Engineer: The target is a phage head-tail adaptor, with this sequence: MAKRANAGELRTKIMVFDLPRDEHGEVELGPDGYPASEPVNVFGEEKTRYCKWVNAWGSEVYTARQAGVTEPATLTLRYTPLITTTCIIYRGTDPKPYEVISVNDVENRHAWLEVKVQRKGAVR

The starting minibinder has this sequence: SIALRAFMREGGYDLDENGDPPIELDDPEEAEEIRRRFREAASGSAEDQLAKSKELIAWLEASPNRFHEKVIELILFLESFVDIAERQQ

This is the structural model for those sequences.
Amino acid sequence: MAKRANAGELRTKIMVFDLPRDEHGEVELGPDGYPASEPVNVFGEEKTRYCKWVNAWGSEVYTARQAGVTEPATLTLRYTPLITTTCIIYRGTDPKPYEVISVNDVENRHAWLEVKVQRKGAVR
Amino acid sequence: SIALRAFMREGGYDLDENGDPPIELDDPEEAEEIRRRFREAASGSAEDQLAKSKELIAWLEASPNRFHEKVIELILFLESFVDIAERQQ
Repeated sequence: MAKRANAGELRTKIMVFDLPRDEHGEVELGPDGYPASEPVNVFGEEKTRYCKWVNAWGSEVYTARQAGVTEPATLTLRYTPLITTTCIIYRGTDPKPYEVISVNDVENRHAWLEVKVQRKGAVR
Repeated sequence: SIALRAFMREGGYDLDENGDPPIELDDPEEAEEIRRRFREAASGSAEDQLAKSKELIAWLEASPNRFHEKVIELILFLESFVDIAERQQ
């Protein structure tokens, strides 16, 4: 069995936010057709999850910067269906938002999740 | 619905021969309390198992042993179970 991380490596706390969705998976909309509310913590109020957080390095950083991607990272955690590509992730107490590039259910086994993130553009 | 023990085993968690978490601590009474609470969480209806799993997570996170590697591992699997089970309700 492929093991992506030991429990001792899962030391980074994250919070994950997304727009609320209905029972069909669609964003809940107000009468004007815009989202009915602001993003909420997908795990519940003030809830966090532990992950392994690995920032990109070397040529990977160089390639990402050429594509306009800043601060790319790969997160490894136990499987959850609650993280999707529309989520925003915060690491620990760091106020910098990260957006989700991709979500991979490792070997499609619902055991490990690999999430690629990048810093959400802080362009004024 | 998903049964907790089946979920744990399918995810690669090595439950012992009694179907309990194989956790040994310096405090054997706490290790036994973990097993007792797990057995409660693994019993009853899907609704009972979900509720008791949430209670077990909260109890473990308040424990002095919350940073023990085996306790962290149990929490991680329970959190995964809760996320999946809640979407099925």

Analyst: All structures and binding outcomes here are computed predictions, not measurements.

Engineer: Is binding to the target enhanced by the binder's S80W variant?

Analyst: No, predicted binding is greatly diminished. S80, in the binder's fourth helix, hydrogen bonds to the backbone of target Y79. With tryptophan there, no reliable bound arrangement emerges. Serine can sit very close to a backbone, so the bulky ring probably both removes the bond and finds no room. S80 stays.

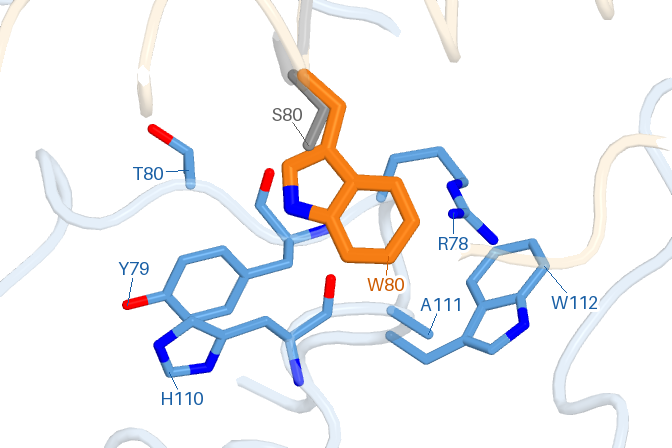
S80W laid onto the earlier design's pose, with the old side chain gray, the new one orange, and target residues including R78, Y79 and T80 blue. These views use one predicted model apiece and draw its polar contacts as dashes; a bond that most other predictions lack is treated as absent in the text.

Engineer: Describe the binding consequence of the E79Q variant.

Analyst: Decline, according to the prediction. Binder E79, also in helix 4, lies against target R49 and forms a salt bridge with it. Glutamine has a similar shape but no charge, and the variant's placement on the target becomes uncertain. That suggests the charge pairing matters, and E79 is kept.

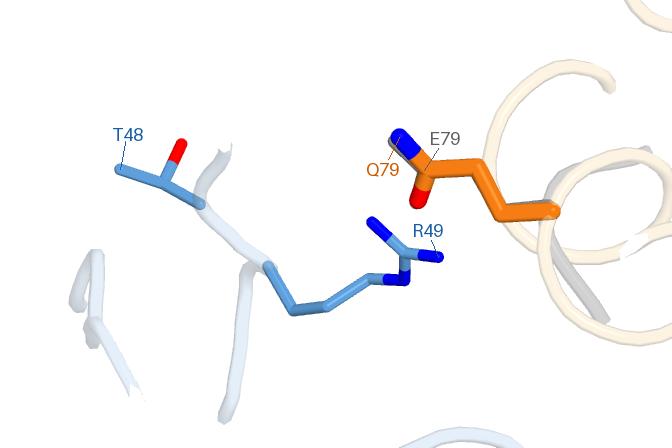
E79Q beside target T48 and R49.

Engineer: Would F67E leave the binder holding the target any differently from the best design so far?

Analyst: Yes, it is predicted to bind far more strongly. F67, in a binder loop, only grazes target Y50. Glutamate hydrogen bonds to Y50 and forms a salt bridge with target K13. Nearby, binder E69 comes to rest against target A7, and binder I72 against Y50. A lysine and a tyrosine hydroxyl seem to suit a carboxylate better than a nonpolar ring. F67E is carried forward.

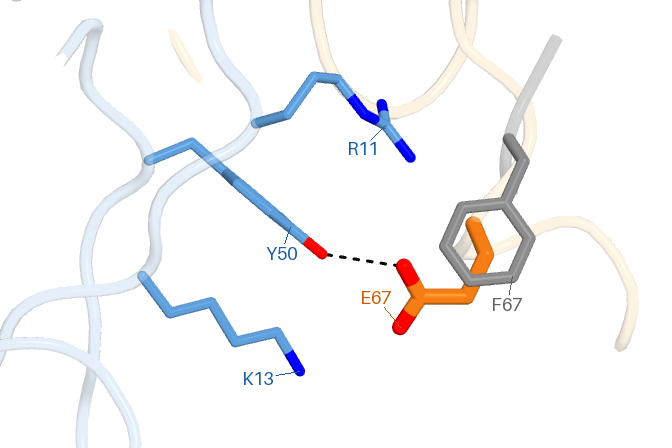
F67E with target R11, K13 and Y50.

Engineer: Is I84N likely to strengthen binding?

Analyst: No, it is expected to weaken it greatly. I84 in helix 4 leans on target Y79. Asparagine still touches that tyrosine, but binder E67 loses its hydrogen bond to target Y50, and binder E69 loses contact with target A7. A polar amide is probably a poorer partner for the aromatic ring than a hydrophobic side chain. I84 remains.

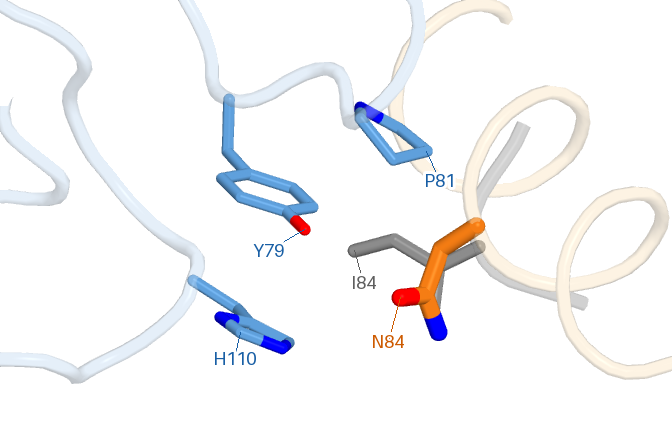
I84N near target Y79, P81 and H110.

Engineer: Does E73Q sacrifice binding strength?

Analyst: Yes, a great deal of predicted strength is sacrificed. E73 in helix 4 sits against target A7, and the glutamine variant has no dependable docking position. The contact with alanine does not explain why so similar a side chain fares so poorly. The negative charge may matter, although E73 shows no salt bridge. The replacement is dropped.

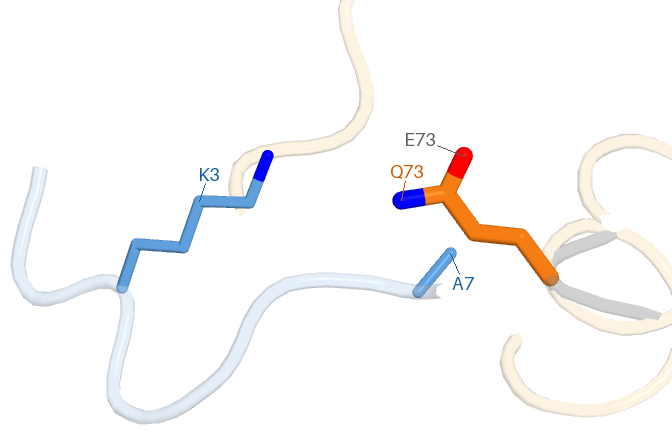
E73Q laid onto the earlier design's pose, near target K3 and A7.

Engineer: Does the E69L variant enhance binding?

Analyst: No, modelled binding is sharply diminished. E69 in helix 4 nestles against A7 and G8 in a target helix and hydrogen bonds to the G8 backbone. With leucine, no convincing complex is predicted. Its side chain cannot hydrogen bond, which may leave it ill suited to this exposed stretch of backbone. E69 stays.

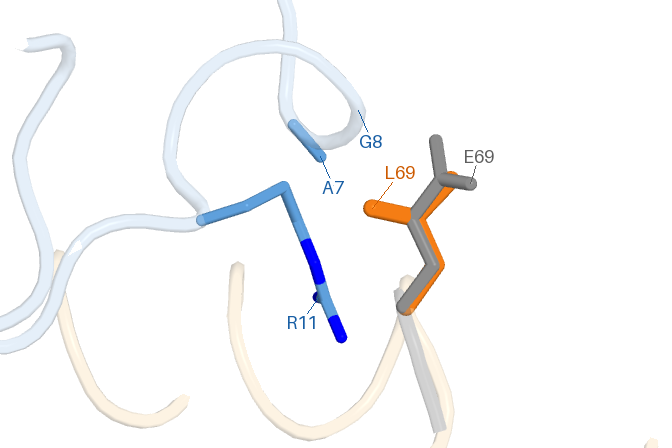
E69L laid onto the earlier design's pose, with target A7, G8 and R11.

Engineer: In brief, what is the binding consequence of G11D?

Analyst: A large predicted decline. G11, in the binder's first helix, hydrogen bonds through its backbone to target R78. Aspartate keeps that bond, adds a salt bridge to R78 and touches target A111, while binder E69 loses contact with target A7. The local gains do not explain the result. Perhaps stripping water from the carboxylate costs more than the bridge repays. G11D is set aside.

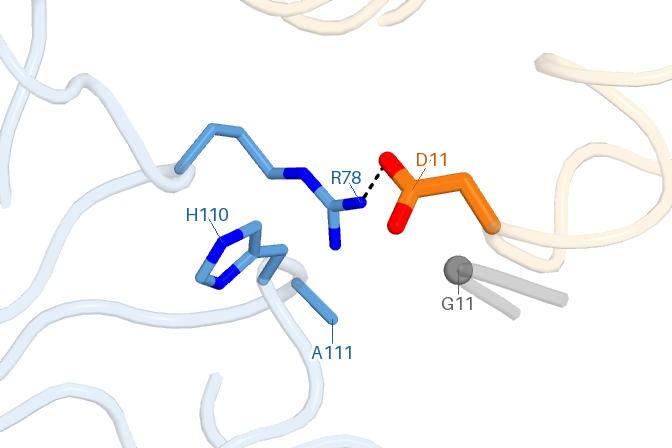
G11D with target R78, H110 and A111.

Engineer: Would G11T bind any differently from the best design so far?

Analyst: Yes, more strongly in the prediction. Threonine preserves the backbone hydrogen bond to target R78 and reaches target A111, which glycine does not. Aspartate reaches A111 too, so that contact alone cannot be the reason. The likely advantage is filling this space without bringing in a charge. G11T is carried forward alongside F67E.

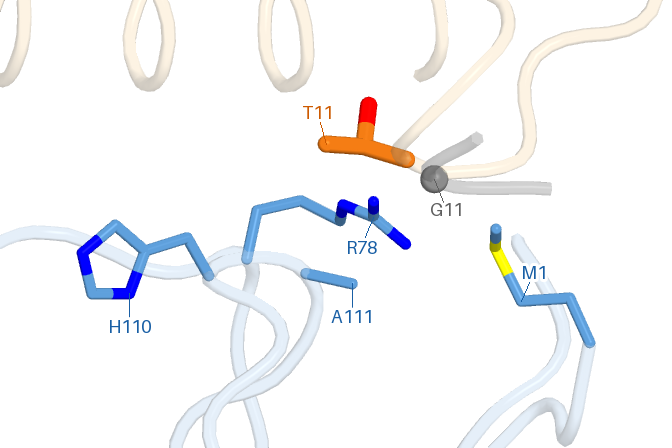
G11T with target M1, R78, H110 and A111.

Engineer: Does D83V reduce the binder's affinity for the target?

Analyst: Yes, computed affinity falls steeply. D83 in helix 4 forms a salt bridge with target R49, hydrogen bonds to target T80 and fits against the loop from T80 to L82. Valine can supply neither polar interaction, which probably explains why the variant cannot be placed reliably. D83 is retained.

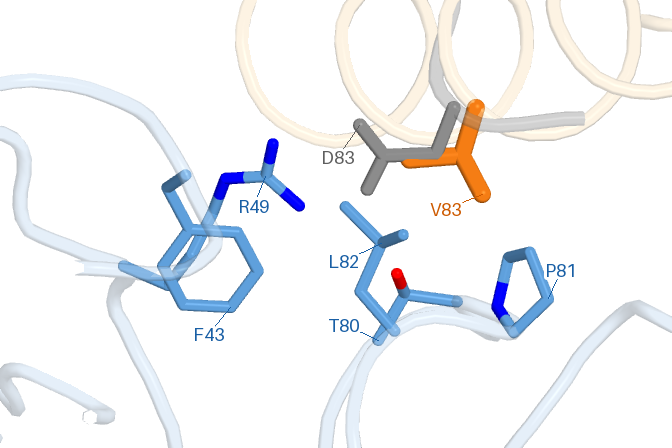
D83V laid onto the earlier design's pose, among target F43, R49, T80, P81 and L82.

Engineer: Is R9K likely to strengthen binding?

Analyst: No, it is predicted to be about neutral. Neither arginine nor lysine at this helix 1 position makes a consistent contact with the target, and the positive charge is conserved, so the interface presumably notices little. R9 stays.

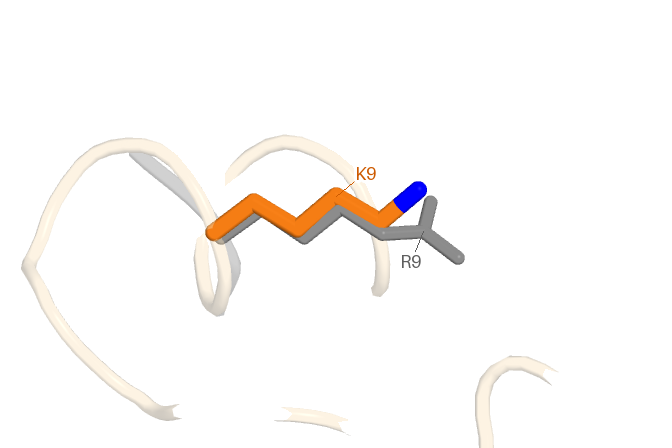
R9K on the binder, with no target residue close enough to draw.

Engineer: Does E67F sacrifice binding strength?

Analyst: Yes, predicted strength is lost. In the best design so far, binder E67 hydrogen bonds to target Y50, whereas the restored phenylalanine finds no lasting contact. Binder E69 and E73 also part from target A7, and binder I72 from Y50. The loop glutamate appears to help seat the beginning of helix 4, and it is kept.

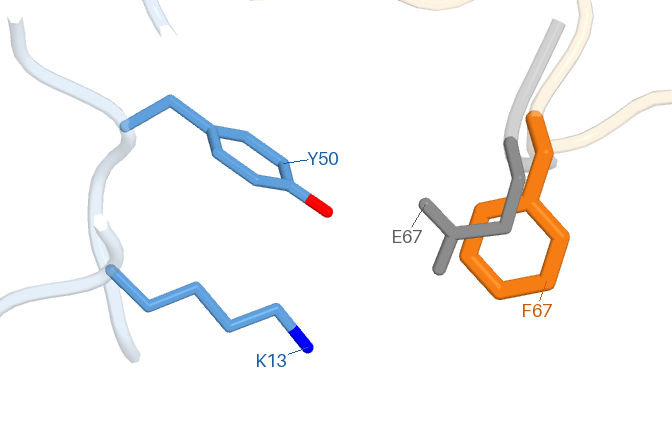
E67F beside target K13 and Y50.

Engineer: Is binding enhanced by the F77V variant?

Analyst: Yes, modelled binding is enhanced. F77 in helix 4 rests against target R78, and so does valine. Binder T11 gains a further hydrogen bond to R78, although binder E69 loses its bond to the target G8 backbone and binder D83 no longer packs against target T80. The smaller side chain may let R78 settle more comfortably toward T11. F77V is carried forward.

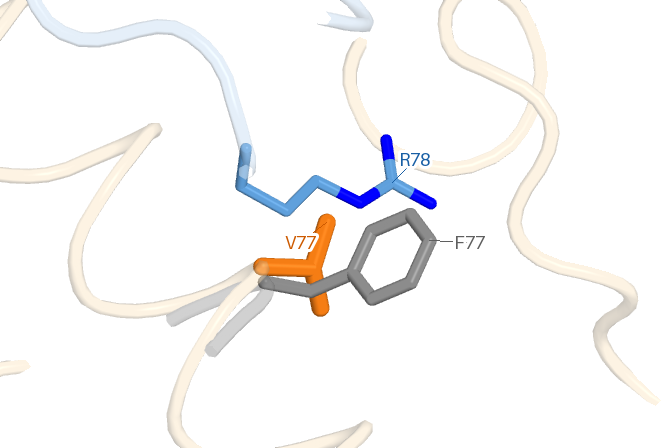
F77V next to target R78.

Engineer: Sum up the binding consequence of T11D.

Analyst: A steep decline in predicted binding. Aspartate keeps the backbone bond to target R78, but trades threonine's other hydrogen bond for a salt bridge and loses touch with target A111. Binder V77 also comes away from R78, though binder D83 regains its packing against target T80. As with G11D, a negative charge seems unwelcome here despite the neighbouring arginine. T11 remains.

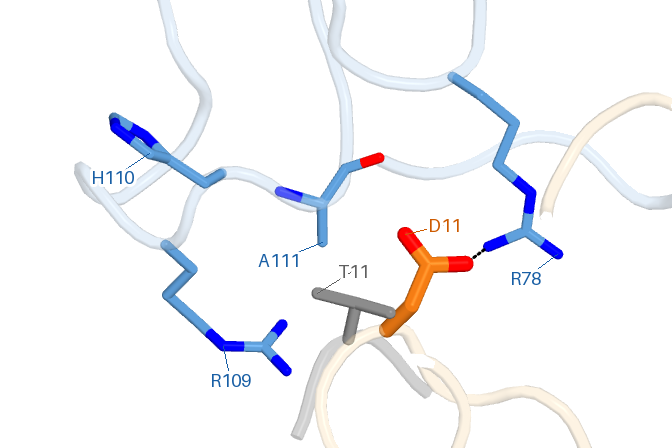
T11D with target R78, R109, H110 and A111.

Engineer: Would E73P change how the binder holds the target?

Analyst: Yes, it is expected to bind far more weakly. Binder E73 touches target A7, while the proline variant yields no trustworthy bound structure. Proline lacks the backbone NH that helices use for hydrogen bonding and may distort helix 4. Glutamine also fares badly here, however, so loss of the carboxylate could be the shared cause. E73 stays.

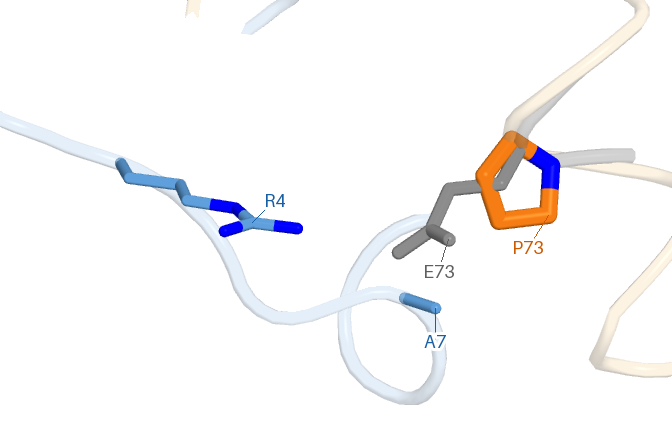
E73P laid onto the earlier design's pose, near target R4 and A7.

Engineer: Does I72M reduce affinity?

Analyst: No, computed affinity seems steady. Methionine, like isoleucine, lies against target Y50 from helix 4. Binder D83 gains packing against target T80, but binder E61 loses a salt bridge with target K47, and Y50 loses both its hydrogen bond with binder E67 and its contact with binder L76. The contacts do not explain why those losses cost so little. With no clear gain, I72 is kept.

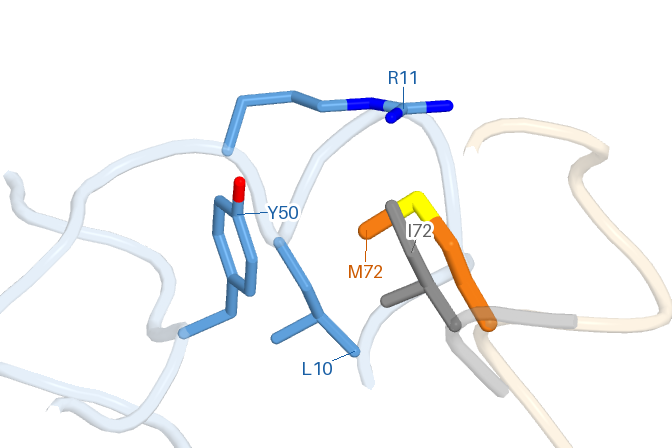
I72M with target L10, R11 and Y50.

Engineer: Is R87L likely to strengthen binding?

Analyst: No, the prediction is essentially neutral. R87, near the end of helix 4, touches target P81, and leucine does the same. The contact probably depends on the carbon part of the side chain more than on its charge. The design keeps R87.

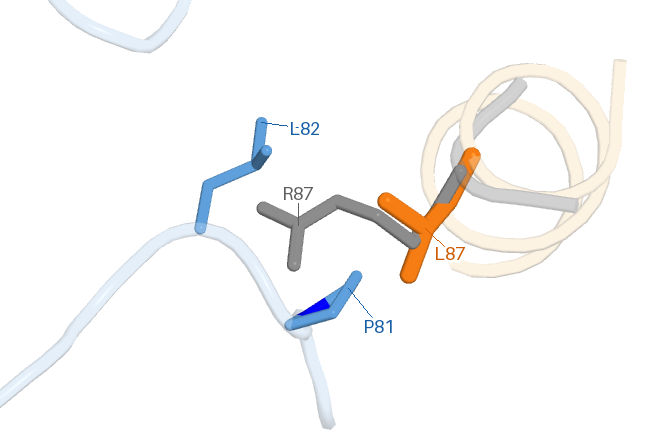
R87L beside target P81 and L82.

Engineer: Does S80H sacrifice binding strength?

Analyst: Yes, the predicted loss is large. Binder S80 hydrogen bonds to the target Y79 backbone, and with histidine the binder finds no well-defined position. Histidine can form hydrogen bonds, yet it fares badly as tryptophan does, which points to a lack of room for a ring. S80 is retained.

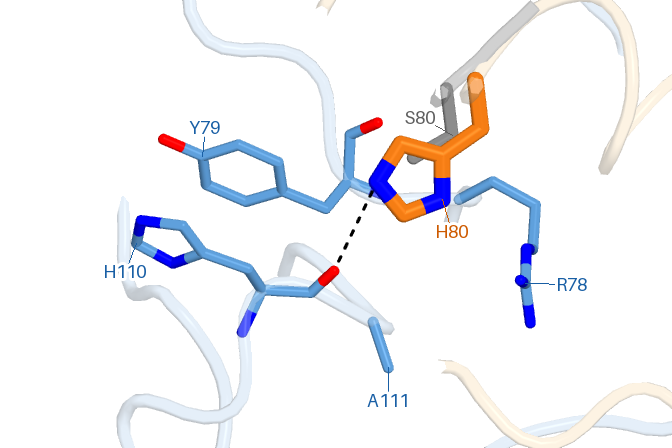
S80H laid onto the earlier design's pose, among target R78, Y79, H110 and A111.

Engineer: Which design is best overall?

Analyst: The one combining G11T, F67E and F77V. It is predicted to bind far better than the start, and its interface is modelled with confidence. Its sequence is: SIALRAFMRETGYDLDENGDPPIELDDPEEAEEIRRRFREAASGSAEDQLAKSKELIAWLEASPNREHEKVIELILVLESFVDIAERQQ

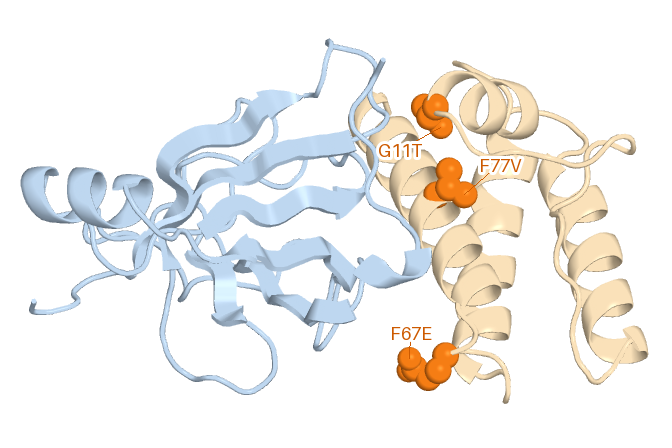
The whole final complex, with the target pale blue, the binder pale orange and the side chains that differ from the start as orange spheres.

Engineer: What does this target want from a binder?

Analyst: The predictions favor an interface carried by helix 4, with acidic side chains in particular places. Binder E79 and D83 pair with target R49, and D83 also hydrogen bonds to target T80. Binder E69 and E73 lie against target A7, and in the preceding binder loop, glutamate at 67 suits target Y50 better than phenylalanine does.

They also favor a small serine at binder position 80 to reach the target Y79 backbone, and a hydrophobic residue at 84 against target Y79 and H110. Binder L76 touches target L10, Y50 and R78, though no variant tests it. Around R78, the preferred binder residues are modest in size and uncharged: threonine at 11 and valine at 77. Binder positions 9, 72 and 87 tolerate lysine, methionine and leucine respectively.

The predictions argue against rings at 80, asparagine at 84, proline at 73, and giving up the acids at 67, 69, 73, 79 or 83. They also disfavor aspartate at 11, where an added salt bridge comes with a much poorer design.